# Antibody Fv variants against an Enterococcus DUF1450 domain-containing protein

Target, the DUF1450 domain-containing protein: MKPLIEFCEQNLSRQGNILLEDEELKEKADFLITSCLSMCELCGQKLFVMVEGEVIIADTTAELLEKVKSAIREWDEF

Starting Fv: VH: QVQLVQSGAEVKKPGASVKVSCKASGYTFTKFAIHWVRQAPGQGLEWMGYIEPEKGDTKYNEKFKGKATMTSDTSASTAYMELSSLRSDDTAVYYCARGTYLNPSTFLYWGQGTTVTVSS VL: DIVMTQSPSTLSASVGDRVTITCKASQSIGNNLAWYQQKPGKAPKLLISDEHSFLSGVPSRFSGSGSGTEFTLTISSLQPDDFATYFCQQDYSDPLTFGQGTKLEIK

Backbone model:
């Protein structure tokens, strides 16, 4: 199975669909979108996802996408 | 590819013990607990407990305390469950399973299952 | 322990049918409910977590609803691949507990 990218629903609404629509991520990863009640403070201040348990944080969706792609590419190298 | 690969089927006599292995790959083993779930023939699923591999911390369903012992070897990325003093009603398929970061007790990844048969 | 009770125990249906499986918790569990599909000889497969999650690779015809003590899994248009046993599971408190299962059979 591919690495899992987890999205908090509330945070995703601030990101828009850019990560979900990215063809490289769709090919190389699985997505889970779910509620994230315990992340409310972070959700209000930053954009974030989790890639197989590693929290990736950014100020903009473009920055988030680049960080997530970098993490997924490193996954492929192992 | 995240995978949990379990050891093969076991046939045991009452009173014996068995140790089932669950080798994890495709992720950082110490970041997620490994849960154990059993399924007796023709029956539903029962949660047995978990191990957190980094420190070896465990939590057991009270029903299985004294029956099951969960351990791990982080250098081999492998979790183990030992069943002691086997009885015929311990006959079941035993699964290892892993959750996700946001849903740690909801199992996205499962091992293929290990059938343990206890008969005289 | 939180007892999870599914109904019906067995459901006969035809391809194209809309089917609903119900899960009741013995106490409120908020939205802390997951649904699994299991085919003979295979491990369970997660369909839905937190009663409504989206998981890539799960067909959109599967949906969950409910909160508190009553939850439903709906398959909007049954396909041949959907004949299986379905389990609900609460993750509100330890011990984690599953419903007894609902076997969905070809009519």
């Amino acid at each position: 199975m591919k690495p899992l990218i987890e999205f908090c629903e509330q945070n995703l609404s601030r990101q828009g669909n850019i990560l979900l629509e990215d063809e490289e991520l769709k090919e190389k990863a699985d997505f889970l979108i779910t509620s994230c009640l315990s992340m409310c403070e972070l959700c209000g201040q930053k954009l974030f996802v989790m890639v197989e348990g590693e929290v990736i944080i950014a100020d903009t969706t473009a920055e988030l996408l680049e960080k997530v792609k970098s993490a997924i590419r490193e996954w492929d190298e192992f | 590819q995240v995978q949990l690969v379990q050891s093969g089927a076991e046939v045991k006599k009452p009173g014996a013990s068995v140790k089932v292995s669950c080798k994890a790959s495709g992720y950082t083993f110490t970041k997620f607990a490994i849960h154990w779930v059993r399924q007796a023939p023709g029956q539903g699923l029962e949660w047995m407990g978990y191990i957190e591999p980094e420190k070896g911390d465990t939590k057991y369903n009270e029903k299985f305390k004294g029956k099951a012992t969960m351990t791990s070897d982080t250098s081999a990325s492998t979790a183990y469950m030992e069943l002691s003093s086997l009885r015929s009603d311990d006959t079941a398929v035993y699964y290892c399973a892993r959750g996700t970061y946001l849903n740690p007790s909801t199992f996205l990844y499962w091992g293929q299952g290990t059938t343990v048969t206890v008969s005289s | 322990d939180i007892v999870m009770t599914q109904s019906p125990s067995t459901l006969s249906a035809s391809v194209g049918d809309r089917v609903t499986i119900t899960c009741k918790a013995s106490q409120s569990i908020g939205n802390n409910l997951a649904w699994y599909q299991q085919k003979p000889g295979k491990a369970p497969k997660l369909l839905i977590s937190d009663e409504h999650s989206f998981l890539s690779g799960v067909p959109s015809r599967f949906s969950g609803s409910g909160s508190g003590t009553e939850f439903t899994l709906t398959i909007s248009s049954l396909q041949p691949d959907d004949f299986a046993t379905y389990f609900c599971q609460q993750d509100y408190s330890d011990p984690l507990t599953f419903g007894q299962g609902t076997k969905l059979e070809i009519k």

The site centres on the target's strands and adjoining loops. Heavy-chain CDR-H3 lies across target Leu4, Glu6, Leu32 and Met50, with heavy-chain Arg98 forming a salt bridge to target Glu52. Light-chain CDR-L2 pairs its backbone with target Phe31 and Ile33, while the heavy-chain N-terminus meets target Met1.

All structures and binding outcomes here are computed, not measured. Residues are numbered sequentially along each chain, and each design is compared with the parent sequence, the best up to that point.

## 1. Light-chain Ser56Tyr

Under Ser56Tyr, predicted affinity for the target goes down. The CDR-L2 serine hydrogen-bonds to the backbone of target Phe31 through both its own backbone and its hydroxyl. The variant has no reliable pose, but a bulky ring plausibly disrupts this close pairing.

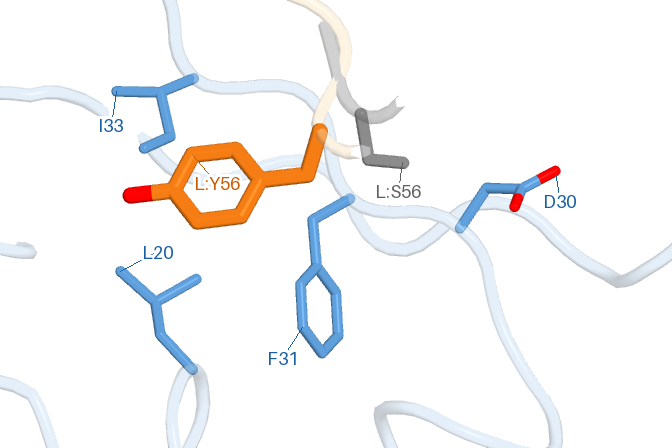
Light-chain Ser56Tyr, with the old side chain in gray, the new in orange, and target residues including Asp30 and Phe31 in blue. Only one of the repeated predictions is pictured each time, with dashes for its possible hydrogen bonds; the discussion ignores those that don't recur across predictions.

## 2. Heavy-chain Tyr101Phe

For the Tyr101Phe variant, modelled binding persists essentially unchanged, and the parent sequence stays. This CDR-H3 residue keeps its backbone hydrogen bond to target Glu6 and its packing against Met50 and Gly53, but loses Val55. Heavy-chain Lys31 gains a salt bridge to target Glu54. The tyrosine hydroxyl appears dispensable.

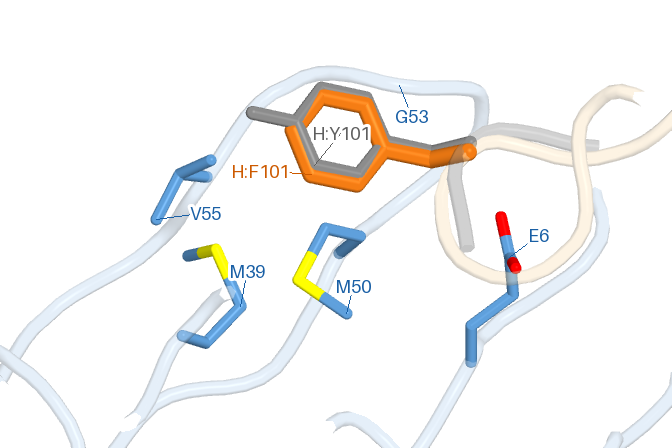
Heavy-chain Tyr101Phe beside target Glu6, Met50, Gly53 and Val55.

## 3. Heavy-chain Leu102Ser + light-chain Ser53Pro

The prediction for Leu102Ser + Ser53Pro is little effect on binding, and neither is kept. Heavy-chain Ser102 trades leucine's packing against target Glu6, Cys36 and Met50 for an added hydrogen bond to Glu6, while heavy-chain Thr100 loses its own bond to that glutamate. Light-chain Pro53 only grazes target Thr34, where serine rests against it. Gains and losses may offset one another.

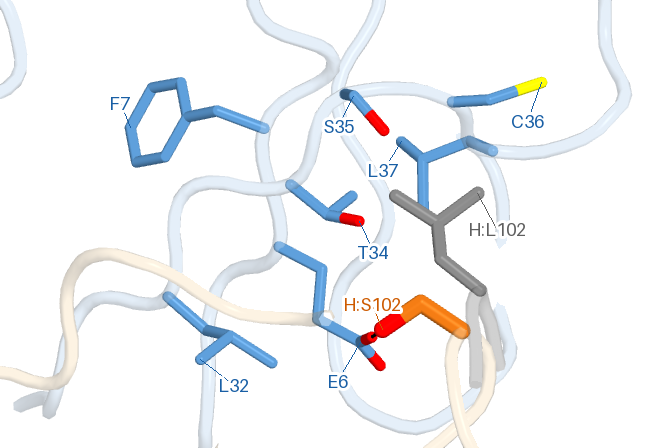
Heavy-chain Leu102Ser near target Glu6, Thr34 and Cys36.

## 4. Light-chain Ser56Ile

Predicted binding with Ser56Ile worsens. Isoleucine has no hydroxyl to offer the backbone of target Phe31, and its branching may crowd the paired backbones. The variant cannot be placed with confidence, so its contacts are unknown.

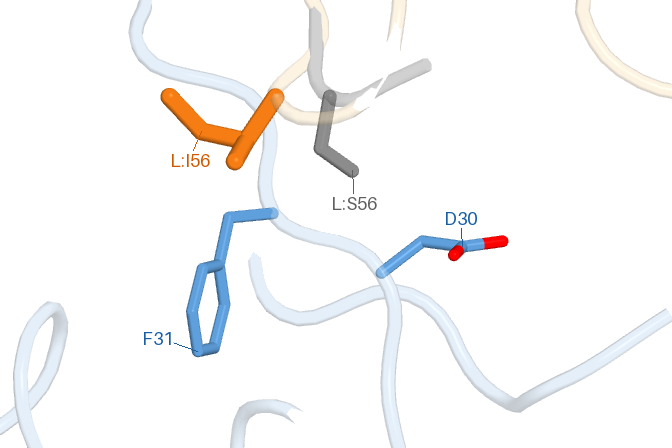
Light-chain Ser56Ile beside target Asp30 and Phe31.

## 5. Light-chain Ser56Leu

Under Ser56Leu, computed affinity falls, again without a dependable pose. Moving the branch farther from the backbone brings no rescue, which suggests that the spot beside target Phe31 needs serine's small size, its short-reach hydrogen bond, or both.

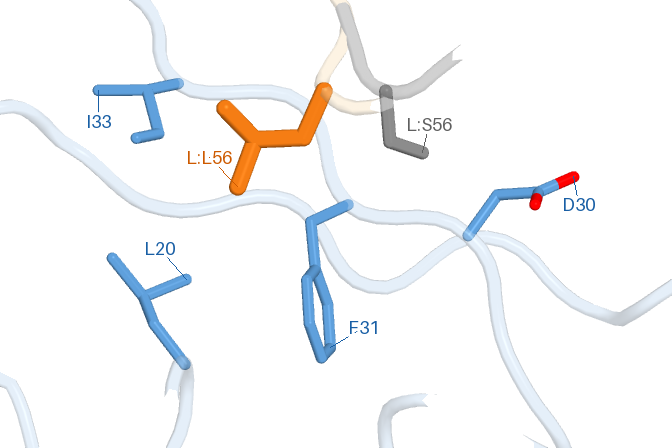
Light-chain Ser56Leu with target Leu20, Asp30, Phe31 and Ile33.

## 6. Heavy-chain Tyr101Gln

For the Tyr101Gln variant, binding is expected to stay about the same, and tyrosine remains. Like phenylalanine, glutamine preserves the backbone bond to target Glu6 and contact with Met50 and Gly53 while giving up Val55. An aromatic ring therefore seems unnecessary.

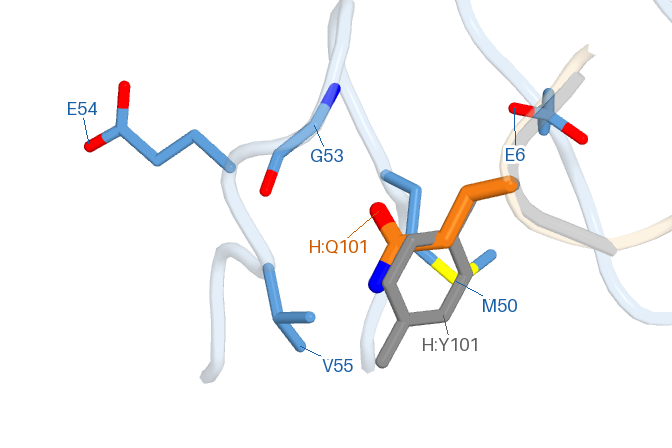
Heavy-chain Tyr101Gln near target Glu6, Met50 and Gly53.

## 7. Heavy-chain Tyr101His

The prediction for Tyr101His is reduced binding. No trustworthy pose shows what becomes of tyrosine's contacts with target Met50, Gly53 and Val55. Since both phenylalanine and glutamine are tolerated, neither smaller size nor polarity alone explains the result.

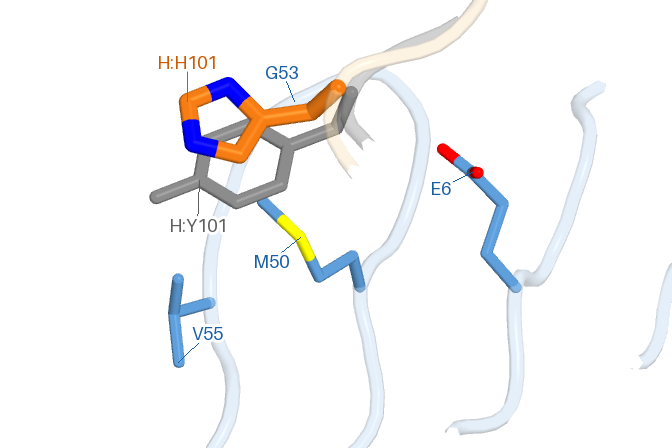
Heavy-chain Tyr101His with target Glu6, Met50, Gly53 and Val55.

## 8. Heavy-chain Tyr101Pro

Modelled binding with Tyr101Pro worsens, and the pose is uncertain. Proline lacks an amide hydrogen and restricts the loop's shape, either of which could disturb the backbone hydrogen bond to target Glu6.

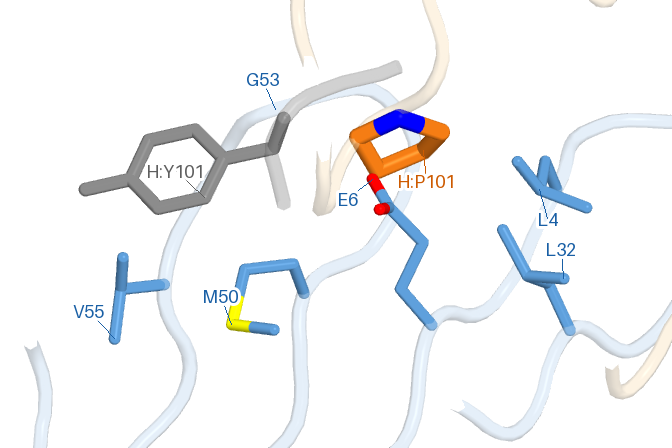
Heavy-chain Tyr101Pro, laid onto the parent sequence's pose, near target Glu6, Met50 and Gly53.

## 9. Heavy-chain Gly26Trp

Under Gly26Trp, predicted affinity holds steady, and glycine stays. This CDR-H1 glycine only brushes target Trp75, whereas tryptophan lies against Phe78. That aromatic contact, at the very end of the target chain, may be too peripheral to matter.

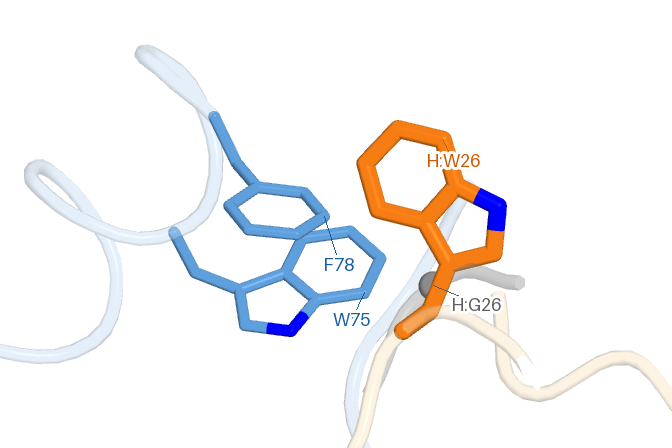
Heavy-chain Gly26Trp beside target Trp75 and Phe78.

## 10. Heavy-chain Lys31Asn

For the Lys31Asn variant, predicted binding improves, and the mutation enters the parent sequence. Lysine makes only glancing contact with target Glu52, Gly53 and Glu54, whereas asparagine hydrogen-bonds to Glu54. Heavy-chain Thr100 meanwhile loses its packing against target Glu6. A short amide may suit this acidic patch better than a long, flexible side chain, despite lysine's complementary charge.

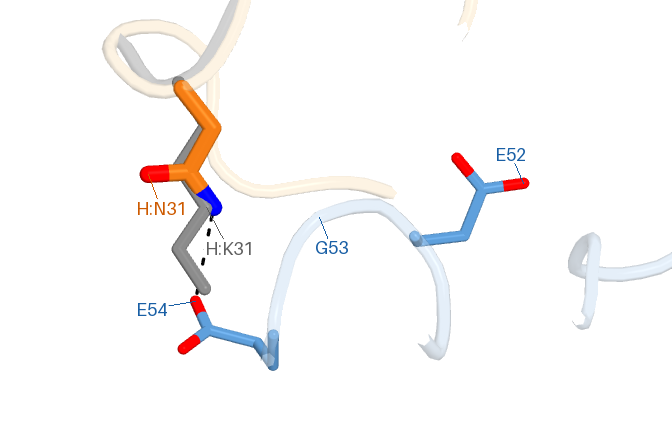
Heavy-chain Lys31Asn with target Glu52, Gly53 and Glu54.

## 11. Heavy-chain Tyr109Val

The prediction for Tyr109Val is enhanced binding, and it is carried forward. Tyrosine contacts target Met1 and hydrogen-bonds to Glu52, while valine scarcely reaches Met1. However, heavy-chain Val2 now rests against target Met1, and heavy-chain Tyr27 and Asn31 engage target Glu52. The smaller residue may let these neighbours settle closer, outweighing light-chain hydrogen bonds lost at target Thr34 and Glu9.

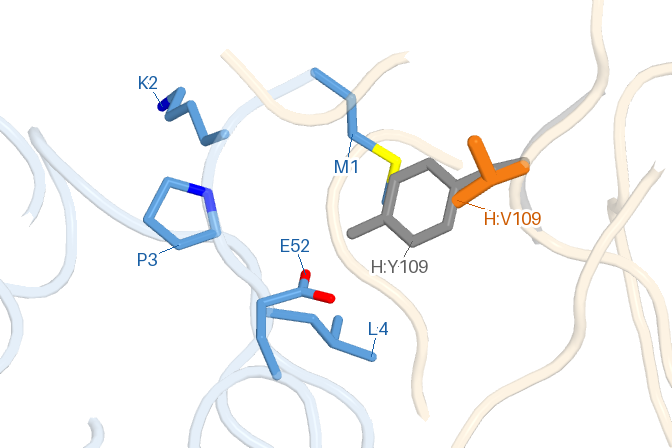
Heavy-chain Tyr109Val near target Met1, Leu4 and Glu52.

## 12. Heavy-chain Thr28Pro + Leu108Tyr

Computed binding with Thr28Pro + Leu108Tyr improves, and both join the parent sequence. Threonine hardly meets target Glu54, whereas proline sits against both Glu54 and Trp75 and may stiffen CDR-H1. Tyrosine covers target Met1 and Leu4 as leucine does, offering this hydrophobic patch a broader face. Neither mutation is tested alone, so the credit cannot be divided.

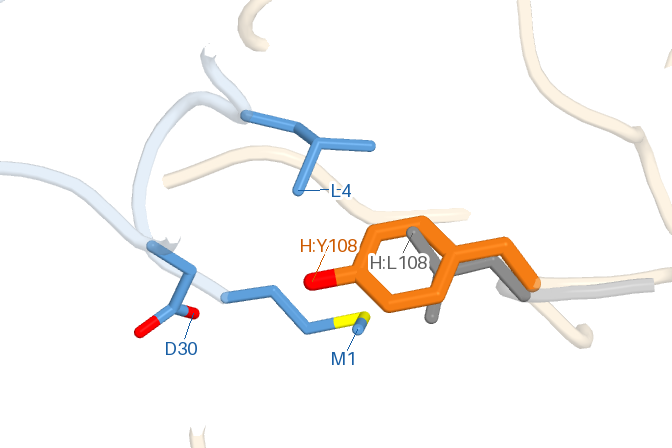
Heavy-chain Leu108Tyr beside target Met1, Leu4 and Asp30.

## 13. Heavy-chain Val109Tyr

Under Val109Tyr, predicted affinity goes down, so valine stays. The restored tyrosine hydrogen-bonds to target Glu52 and the backbone of Lys2 and Leu4, but heavy-chain Val2 and Thr100 lose their packing against target Met1 and Glu6, respectively. In agreement with design 11, the ring seems to cost its neighbours more than its hydrogen bonds return.

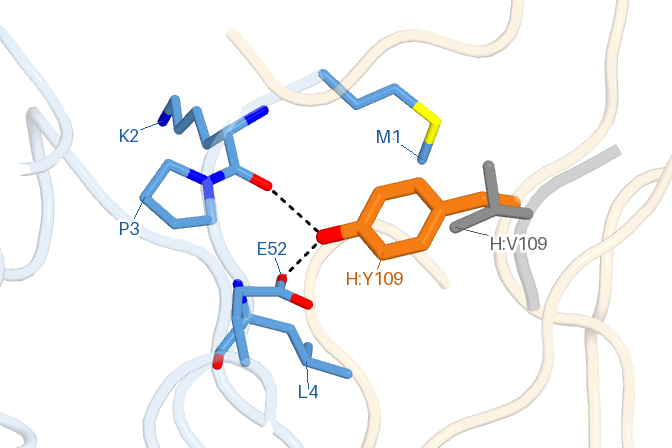
Heavy-chain Val109Tyr with target Met1, Lys2, Leu4 and Glu52.

## 14. Heavy-chain Thr100Gln + Tyr101His

For the Thr100Gln + Tyr101His variant, modelled binding deteriorates sharply. Glutamine keeps threonine's packing against target Leu4, Glu6 and Leu32 but loses its hydrogen bond to Glu6. Histidine retains the backbone bond to Glu6 but no longer reaches target Val55. Histidine alone is unfavorable in design 7, so it probably contributes; glutamine's share is not isolated.

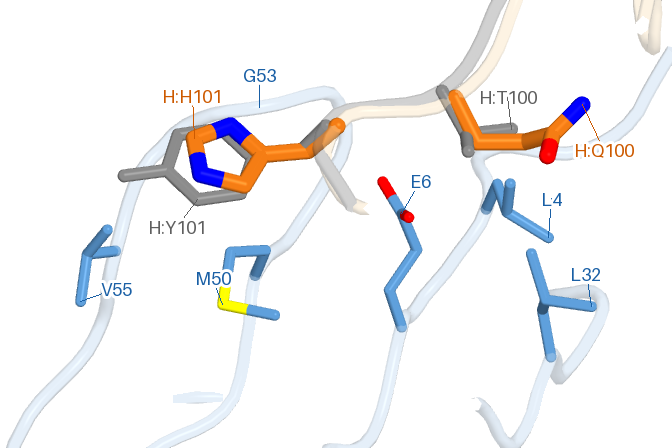
Heavy-chain Thr100Gln + Tyr101His near target Leu4, Glu6, Leu32 and Val55.

## 15. Heavy-chain Phe32Ile

The prediction for Phe32Ile is greatly reduced binding. Phenylalanine lies against target Glu52 and Gly53, whereas isoleucine makes no lasting contact. Heavy-chain Asn31 also loses its hydrogen bonds to target Glu52 and Glu54, suggesting that the flat ring both covers this loop and positions its neighbour.

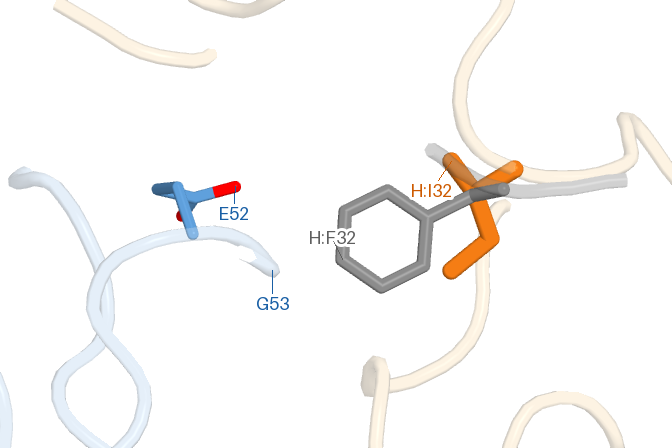
Heavy-chain Phe32Ile beside target Glu52 and Gly53.

## 16. Light-chain His52Phe

Predicted binding with His52Phe holds, and histidine is retained. Either ring rests against target Leu32 and Thr34, so shape may matter more than polarity here. Light-chain Ser53 gains a hydrogen bond to the backbone of target Ile33, while light-chain Glu51 loses its backbone bond to target Ser35.

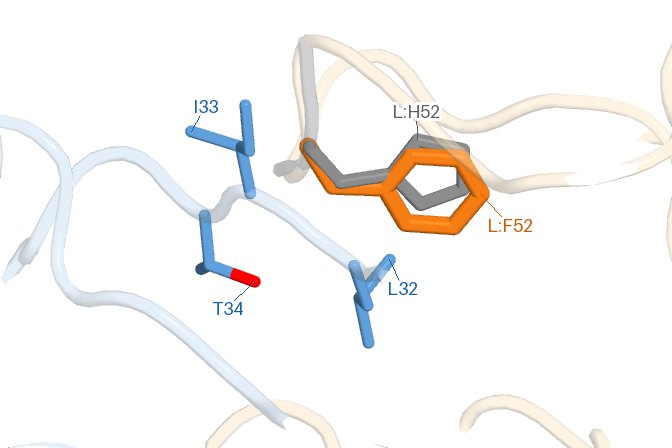
Light-chain His52Phe with target Leu32, Ile33 and Thr34.

## Final design and target preferences

The best overall is design 12: VH: QVQLVQSGAEVKKPGASVKVSCKASGYPFTNFAIHWVRQAPGQGLEWMGYIEPEKGDTKYNEKFKGKATMTSDTSASTAYMELSSLRSDDTAVYYCARGTYLNPSTFYVWGQGTTVTVSS VL: DIVMTQSPSTLSASVGDRVTITCKASQSIGNNLAWYQQKPGKAPKLLISDEHSFLSGVPSRFSGSGSGTEFTLTISSLQPDDFATYFCQQDYSDPLTFGQGTKLEIK

It carries heavy-chain Thr28Pro + Lys31Asn + Leu108Tyr + Tyr109Val. Its predicted binding is far better than that of the starting Fv, with moderate confidence in the modelled interface.

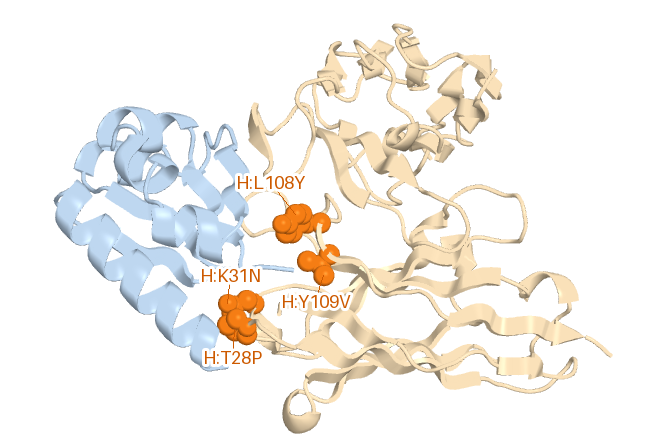
The final complex, with the target in pale blue, the Fv in pale orange, and side chains that differ from the start as orange spheres.

Around target Glu52 to Glu54, the predictions favor an aromatic ring at heavy-chain 32 and a short amide at heavy-chain 31, alongside the salt bridge from heavy-chain Arg98, which is never varied. Near target Met1, they prefer compact valine to tyrosine at heavy-chain 109. Heavy-chain Pro28 and Tyr108 are supported as a pair.

Along the target's strands, the favored design holds Glu6 through the heavy-chain Thr100 hydroxyl and the backbone of heavy-chain 101 and 102, with tyrosine, phenylalanine or glutamine acceptable at 101. Small, polar light-chain Ser56 suits the pairing with target Phe31. The predictions argue against bulky residues at light-chain 56, histidine or proline at heavy-chain 101, and isoleucine in place of the ring at heavy-chain 32.